User: The target is a DUF1980 domain-containing protein from Fretibacterium: MKRMCAALWSLSLFFVAATASAAADGKPDYVIRENFFVGMITDIFMNMSDYEGKTLRYEGFVLPISEEDFGEGPEKFAVVRIATCCGPDDVPIGFACIWNEIPPEDTWVRVTGVLRNRKLESGEEYPYLEVRELEKPAKRGKQKVAM

The starting binder is this nanobody: DVQLVESGGGLVQAGGSLRVSCAASGRTFSTYVYGWFRQAPGKEREFVAAIKTSGDSTYYADSVKGRFTISRDSAKNTVYLQMNSLKPEDTAVYYCAANKAPSFIPVGRESQYSYWGQGTQVTVSS

Backbone model:
Amino acid sequence: MKRMCAALWSLSLFFVAATASAAADGKPDYVIRENFFVGMITDIFMNMSDYEGKTLRYEGFVLPISEEDFGEGPEKFAVVRIATCCGPDDVPIGFACIWNEIPPEDTWVRVTGVLRNRKLESGEEYPYLEVRELEKPAKRGKQKVAM
Amino acid sequence: DVQLVESGGGLVQAGGSLRVSCAASGRTFSTYVYGWFRQAPGKEREFVAAIKTSGDSTYYADSVKGRFTISRDSAKNTVYLQMNSLKPEDTAVYYCAANKAPSFIPVGRESQYSYWGQGTQVTVSS
């Protein structure tokens, strides 16, 4: 626990720098940058009450969500990058999304949306992105990111 | 790189109690969540309980709330499932599971977990 808090504290310092964007096209509260992708998203999952209702923007590829993986719900895809920590244990990290359409799998997108929480039967508070804008940028970013 | 070994299963009468344990080894300090699942004969494996390593937040399936308690001892790298007021319906192989990073998949889903133990049998007789 204390090691996780110390690591989050260190990553939180970098997170402050990532929030400098005041874009006219949606005024996101946070832009999740490539260099701090895993750390920022981990901080959000661990501190959801600090982020609920905030607008996030980030890039990743589309990964469809099945009912087998997620259960019943309106979140039909996620926008993710692959976190590489310690060799072959690659993990998709990002947010489940609610949008009017499911983009094709592996499409590289820039998603902007509002972070919401809902409580599952287990008691877990589950963060998801209410998408406001989904764009296909001209260039694909790094699919794999370091922790 | 995380290895999980369950122990403590056995035969117990309905209404009784049993504690199962999951010994974790390897890179345990980077683990995000531990979970317990169970599988009865002829049924799909189902979620029982989970504990996140940050703050030791706990989560339970409705069928076990109030009867089961998940906990962990970080000094021993061990996760426990204390099972009280056991019912014949609790008869199953109990599996320990873990994952190293947060996922968009809820903690009650098998696909959240990359690491699994071999399981321990719990039998509740009437």

Where does it sit?

Expert: Its CDR3 loop lies on a largely hydrophobic patch including target F45, I65, F70, V80, P92 and Y126, bordered by the acidic target residues D69 and E124. CDR2 reaches target M46 and E124. All structures and outcomes here come from evaluating computed models, not from measurement. Numbering runs sequentially along each chain, and residues are the binder's unless marked as target.

User: What does T53Y+S103V do?

Expert: It ranks far worse than the start. T53 in CDR2 has no lasting contact, and S103 in CDR3 only grazes target F45. The variant cannot be placed reliably, and neither substitution can be blamed alone.

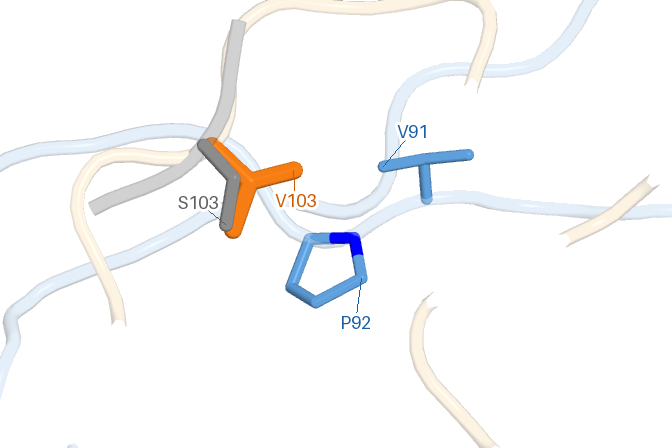
S103V is shown near target V91 and P92, with the old side chain gray, the new one orange and target residues blue. Only one of the repeated predictions is pictured each time, with dashes for its possible hydrogen bonds; the description keeps to bonds found in a majority of the models.

User: And R27K+P102H?

Expert: Predicted affinity falls sharply, and the binding position becomes uncertain. R27 in CDR1 brushes target C86, while P102 in CDR3 rests against target T42 and F45. Losing the compact, rigid proline seems the likelier cause, though this step does not isolate it.

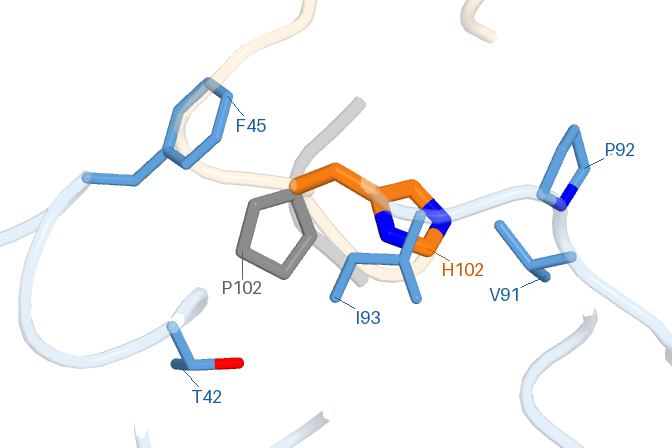
P102H is overlaid on the earlier pose, near target T42, F45 and I93.

User: What about K52A+S103L?

Expert: The pair is expected to reduce affinity greatly. No dependable complex emerges. Alanine cannot keep the salt bridge from K52 in CDR2 to target E124, and leucine adds bulk at 103; either could matter.

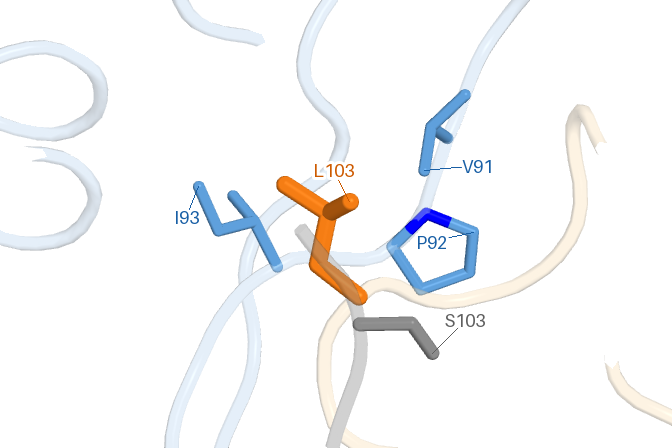
S103L is shown with target V91, P92 and I93.

User: How does Y59T+V107R fare?

Expert: It ranks far worse. Y59 in CDR2 lies against target G123 and E124, and V107 in CDR3 meets that same glutamate through packing and a backbone hydrogen bond. The variant's placement is too uncertain to show what replaces these contacts.

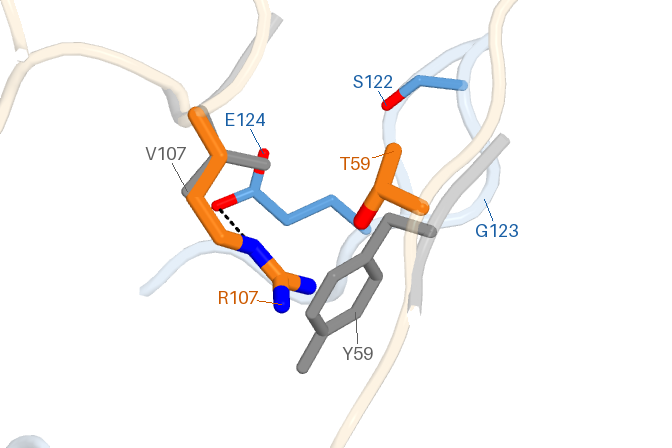
Y59T+V107R is shown beside target S122, G123 and E124.

User: And P106V?

Expert: It is predicted to bind more weakly. This CDR3 proline nestles among target F70, L120 and Y126. Valine keeps the first two and gains a backbone hydrogen bond with target D69, but leaves target Y126, which also loses its hydrogen bond to the F104 backbone. Proline may hold the loop in shape.

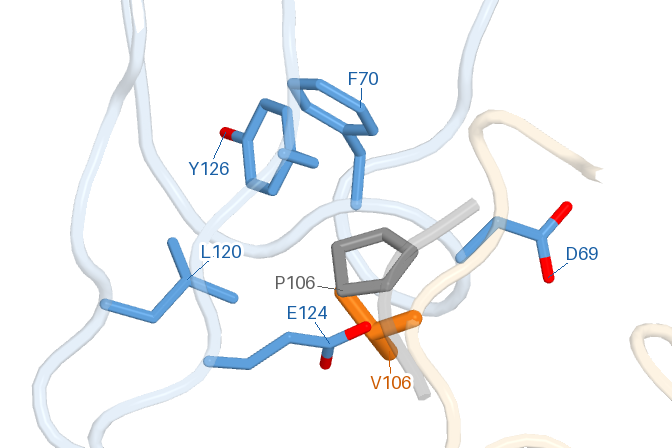
P106V is shown among target D69, F70, L120 and Y126.

User: What does S103Y do alone?

Expert: Predicted affinity falls steeply. Serine's light touch on target F45 gives way to a complex that cannot be modelled with confidence. Valine and leucine here also accompany large losses, suggesting little room at 103.

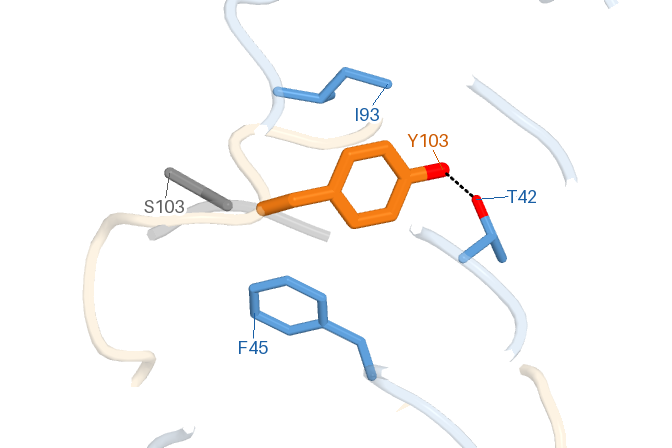
S103Y is shown with target T42, F45 and I93.

User: And G55K?

Expert: It ranks better and becomes the running best. This CDR2 glycine has no persistent contact, and lysine only skims target M46, so the contacts do not really explain the gain.

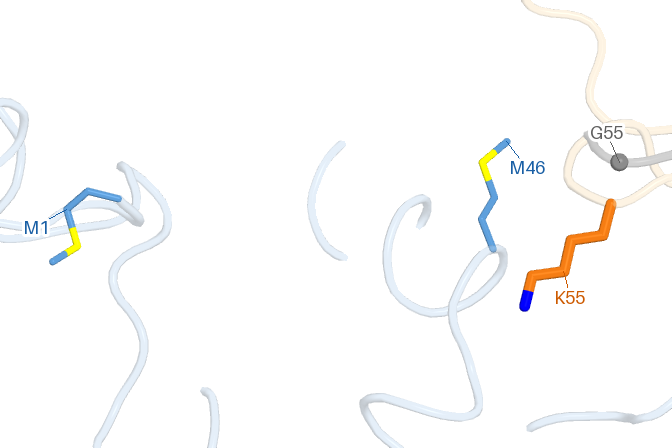
G55K is shown with target M1 and M46.

User: What about R27A+V107T?

Expert: Predicted affinity is about level with the running best, so the pair is not kept. Alanine gives up the contact R27 makes with target C86. Threonine, similar to valine in shape, preserves its contacts with target E124 and adds a hydrogen bond there. The effects may be small or may cancel.

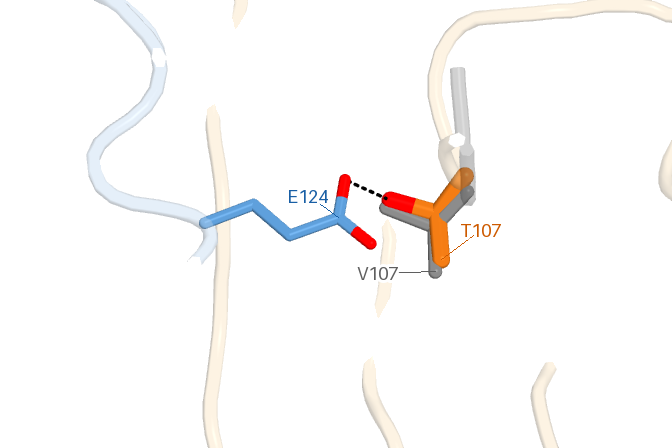
V107T is shown beside target E124.

User: And R27W?

Expert: It ranks about the same and is not carried forward. Tryptophan finds no lasting partner, while F29 takes over the contact with target C86. Arginine appears dispensable here.

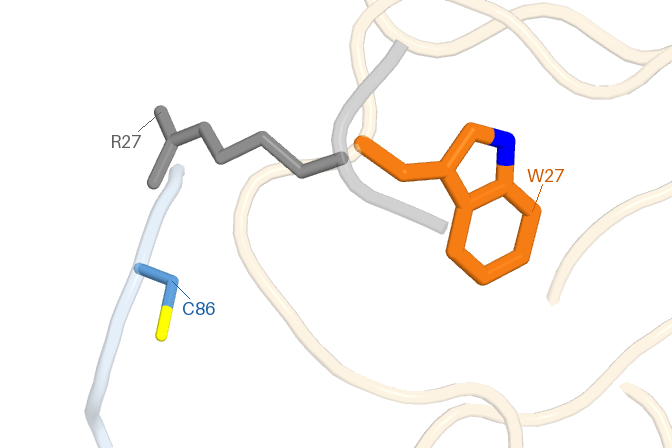
R27W is shown with target C86.

User: What happens with S111Y?

Expert: It is expected to reduce affinity. This CDR3 serine hydrogen-bonds to target D69, whereas tyrosine merely brushes target P92; R27 also leaves target C86. A short side chain probably positions the hydroxyl better for the aspartate.

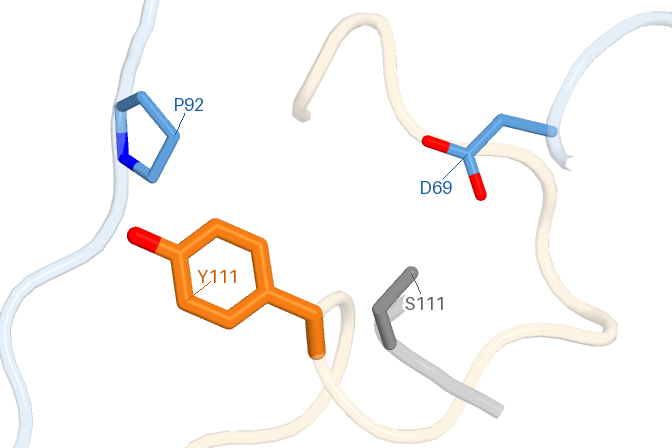
S111Y is shown with target D69 and P92.

User: And K100H+A101L?

Expert: Predicted affinity rises, and both join G55K in the running best. In CDR3, K100 only grazes target M147, and A101 target V91, I93 and M147. Now H100 presses against target C86, which R27 releases, and L101 against target V91. Y59 and the framework Y60 backbone also engage target S122, although D62 nears the like-charged target E121. Fuller packing may help, but neither substitution earns sole credit.

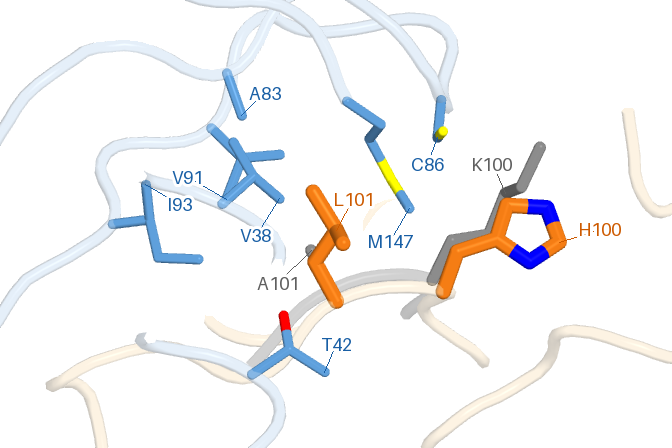
K100H+A101L is shown near target C86, V91, I93 and M147.

User: How about P106N?

Expert: It ranks worse than the running best. Asparagine brings hydrogen bonds to target D69 and Y126, but gives up proline's packing against target F70 and L120. Y59 and Y60 also lose target S122. As with valine, new polar contacts apparently cannot replace the ring's fit.

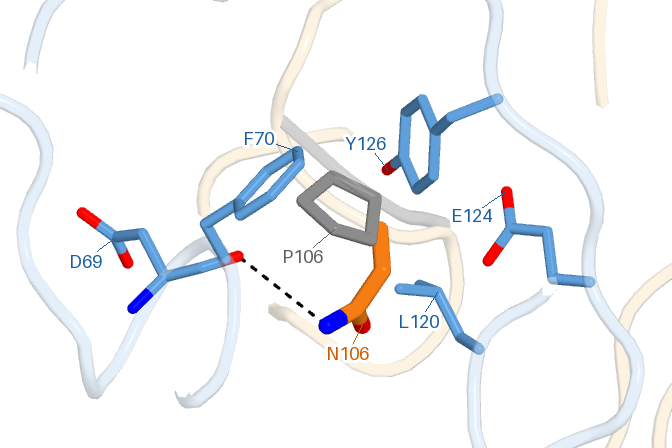
P106N is shown among target D69, F70, L120 and Y126.

User: And F104D?

Expert: It is predicted to bind far more weakly. F104 in CDR3 occupies a pocket of target L63, I65, A78, V80, P92 and A96. Aspartate instead lies against target F45, F70 and Y126, and the binder shifts. Burying a charge in that nonpolar pocket is probably too costly.

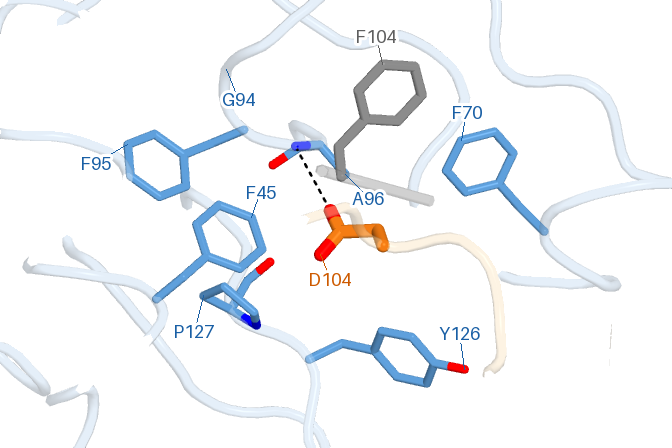
F104D is shown with target F45, F70, A96 and Y126.

User: What does V107Y do?

Expert: Predicted affinity falls. Tyrosine retains valine's packing and backbone hydrogen bond with target E124, but K52 loses its salt bridge to that glutamate, and Y59 leaves target S122. The large ring may crowd a spot that accommodates valine or threonine.

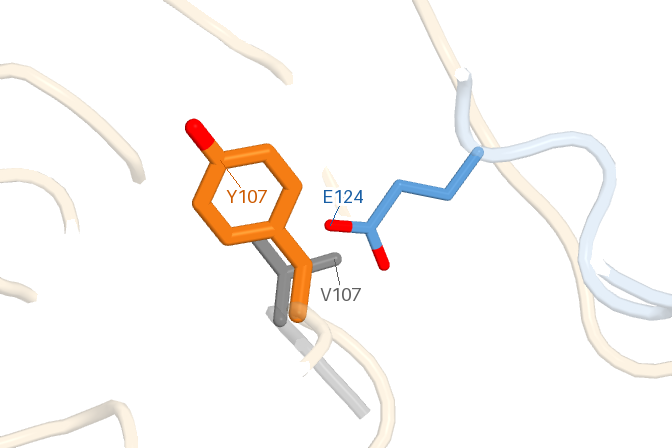
V107Y is shown beside target E124.

User: And F104Y?

Expert: It is expected to enhance affinity and enters the running best. Tyrosine keeps the pocket contacts and the backbone hydrogen bond to target Y126, and also reaches target F95, though H100 loses target C86. No hydrogen bond appears for the hydroxyl, so the gain may come from filling the pocket more fully.

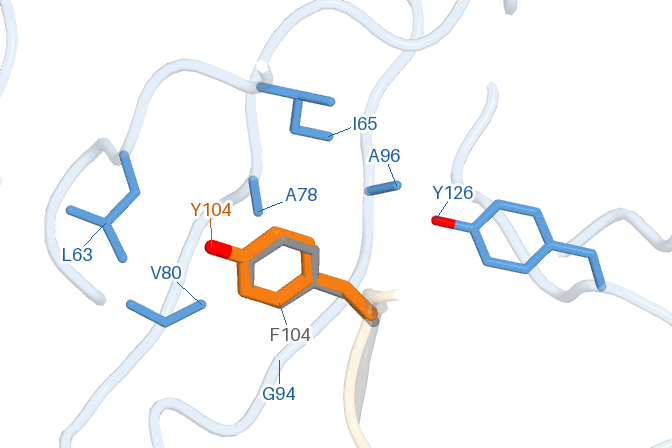
F104Y is shown among target L63, I65, A78, V80 and A96.

User: What about S54L+Y59R?

Expert: The pair ranks far worse. Leucine in CDR2 meets target M46 more fully than serine, but arginine keeps only target E124, dropping tyrosine's contacts with target S122 and G123. The K52 salt bridge and Y60 backbone bond also vanish, despite new contacts in CDR3. Arginine may compete with K52 for the glutamate, though its effect is not isolated.

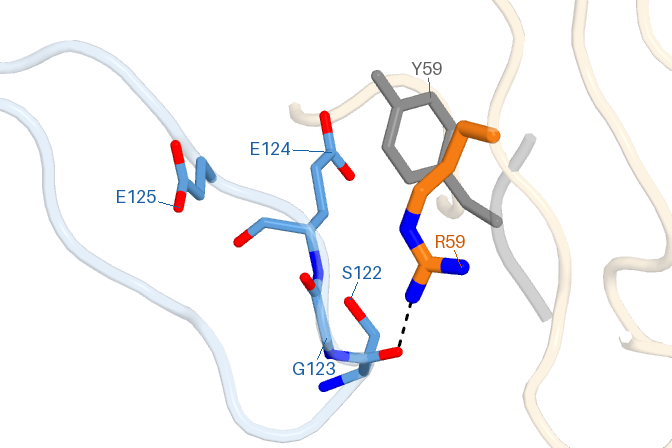
Y59R is shown with target S122, G123, E124 and E125.

User: And E110P+S114N?

Expert: This variant is predicted to bind more tightly, and both CDR3 substitutions are kept. Position 110 has no stable contact before or after, while asparagine extends serine's light touch on target D89 to target D90 and V91. I105 and S111 now engage target D69, though Y104 loses target L63 and K52 loses its packing against target E124. Proline might stiffen the loop, or removing a negative charge might suit this acidic site; the step cannot separate its effect from asparagine's.

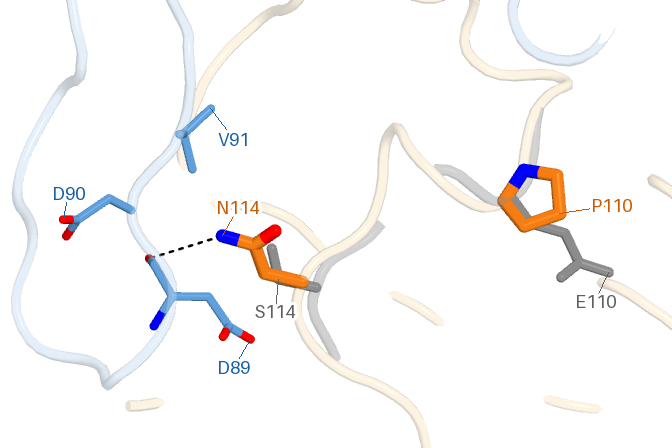
E110P+S114N is shown with target D89, D90 and V91.

User: Which design is best overall?

Expert: G55K+K100H+A101L+F104Y+E110P+S114N ranks far better than the start, with a confidently modelled interface. Its sequence is: DVQLVESGGGLVQAGGSLRVSCAASGRTFSTYVYGWFRQAPGKEREFVAAIKTSKDSTYYADSVKGRFTISRDSAKNTVYLQMNSLKPEDTAVYYCAANHLPSYIPVGRPSQYNYWGQGTQVTVSS

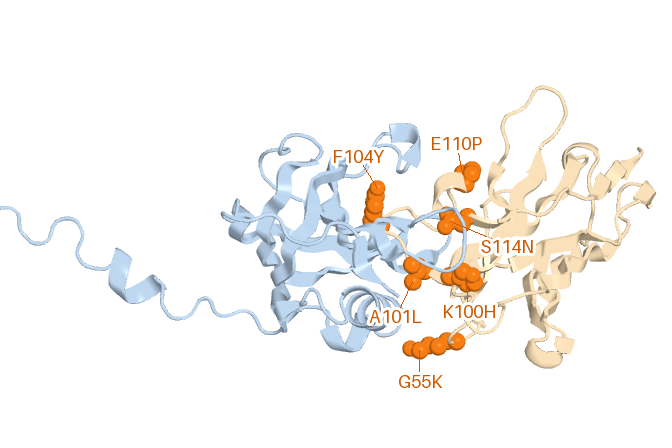
The whole final complex shows the target in pale blue, the binder in pale orange and the substituted side chains as orange spheres.

User: What does this target want from a binder?

Expert: The predictions favor a hydrophobic CDR3 core: an aromatic ring at 104, preferably tyrosine, in the pocket around target I65, V80 and A96, and proline at 106 against target F70, L120 and Y126. P102 against target F45 and L101 against target V91 extend that core, though their support comes from paired substitutions.

At the rim, they favor K52 paired with target E124, Y59 along target S122 to E124, a compact branched residue at 107, and serine at 111 for target D69. K55 and the combination of P110 and N114 also rank better despite little direct contact, while position 27 appears tolerant.

They disfavor bulk at 103, 107 or 111, a negative charge at 104, and trading the packing of P106 for extra hydrogen bonds.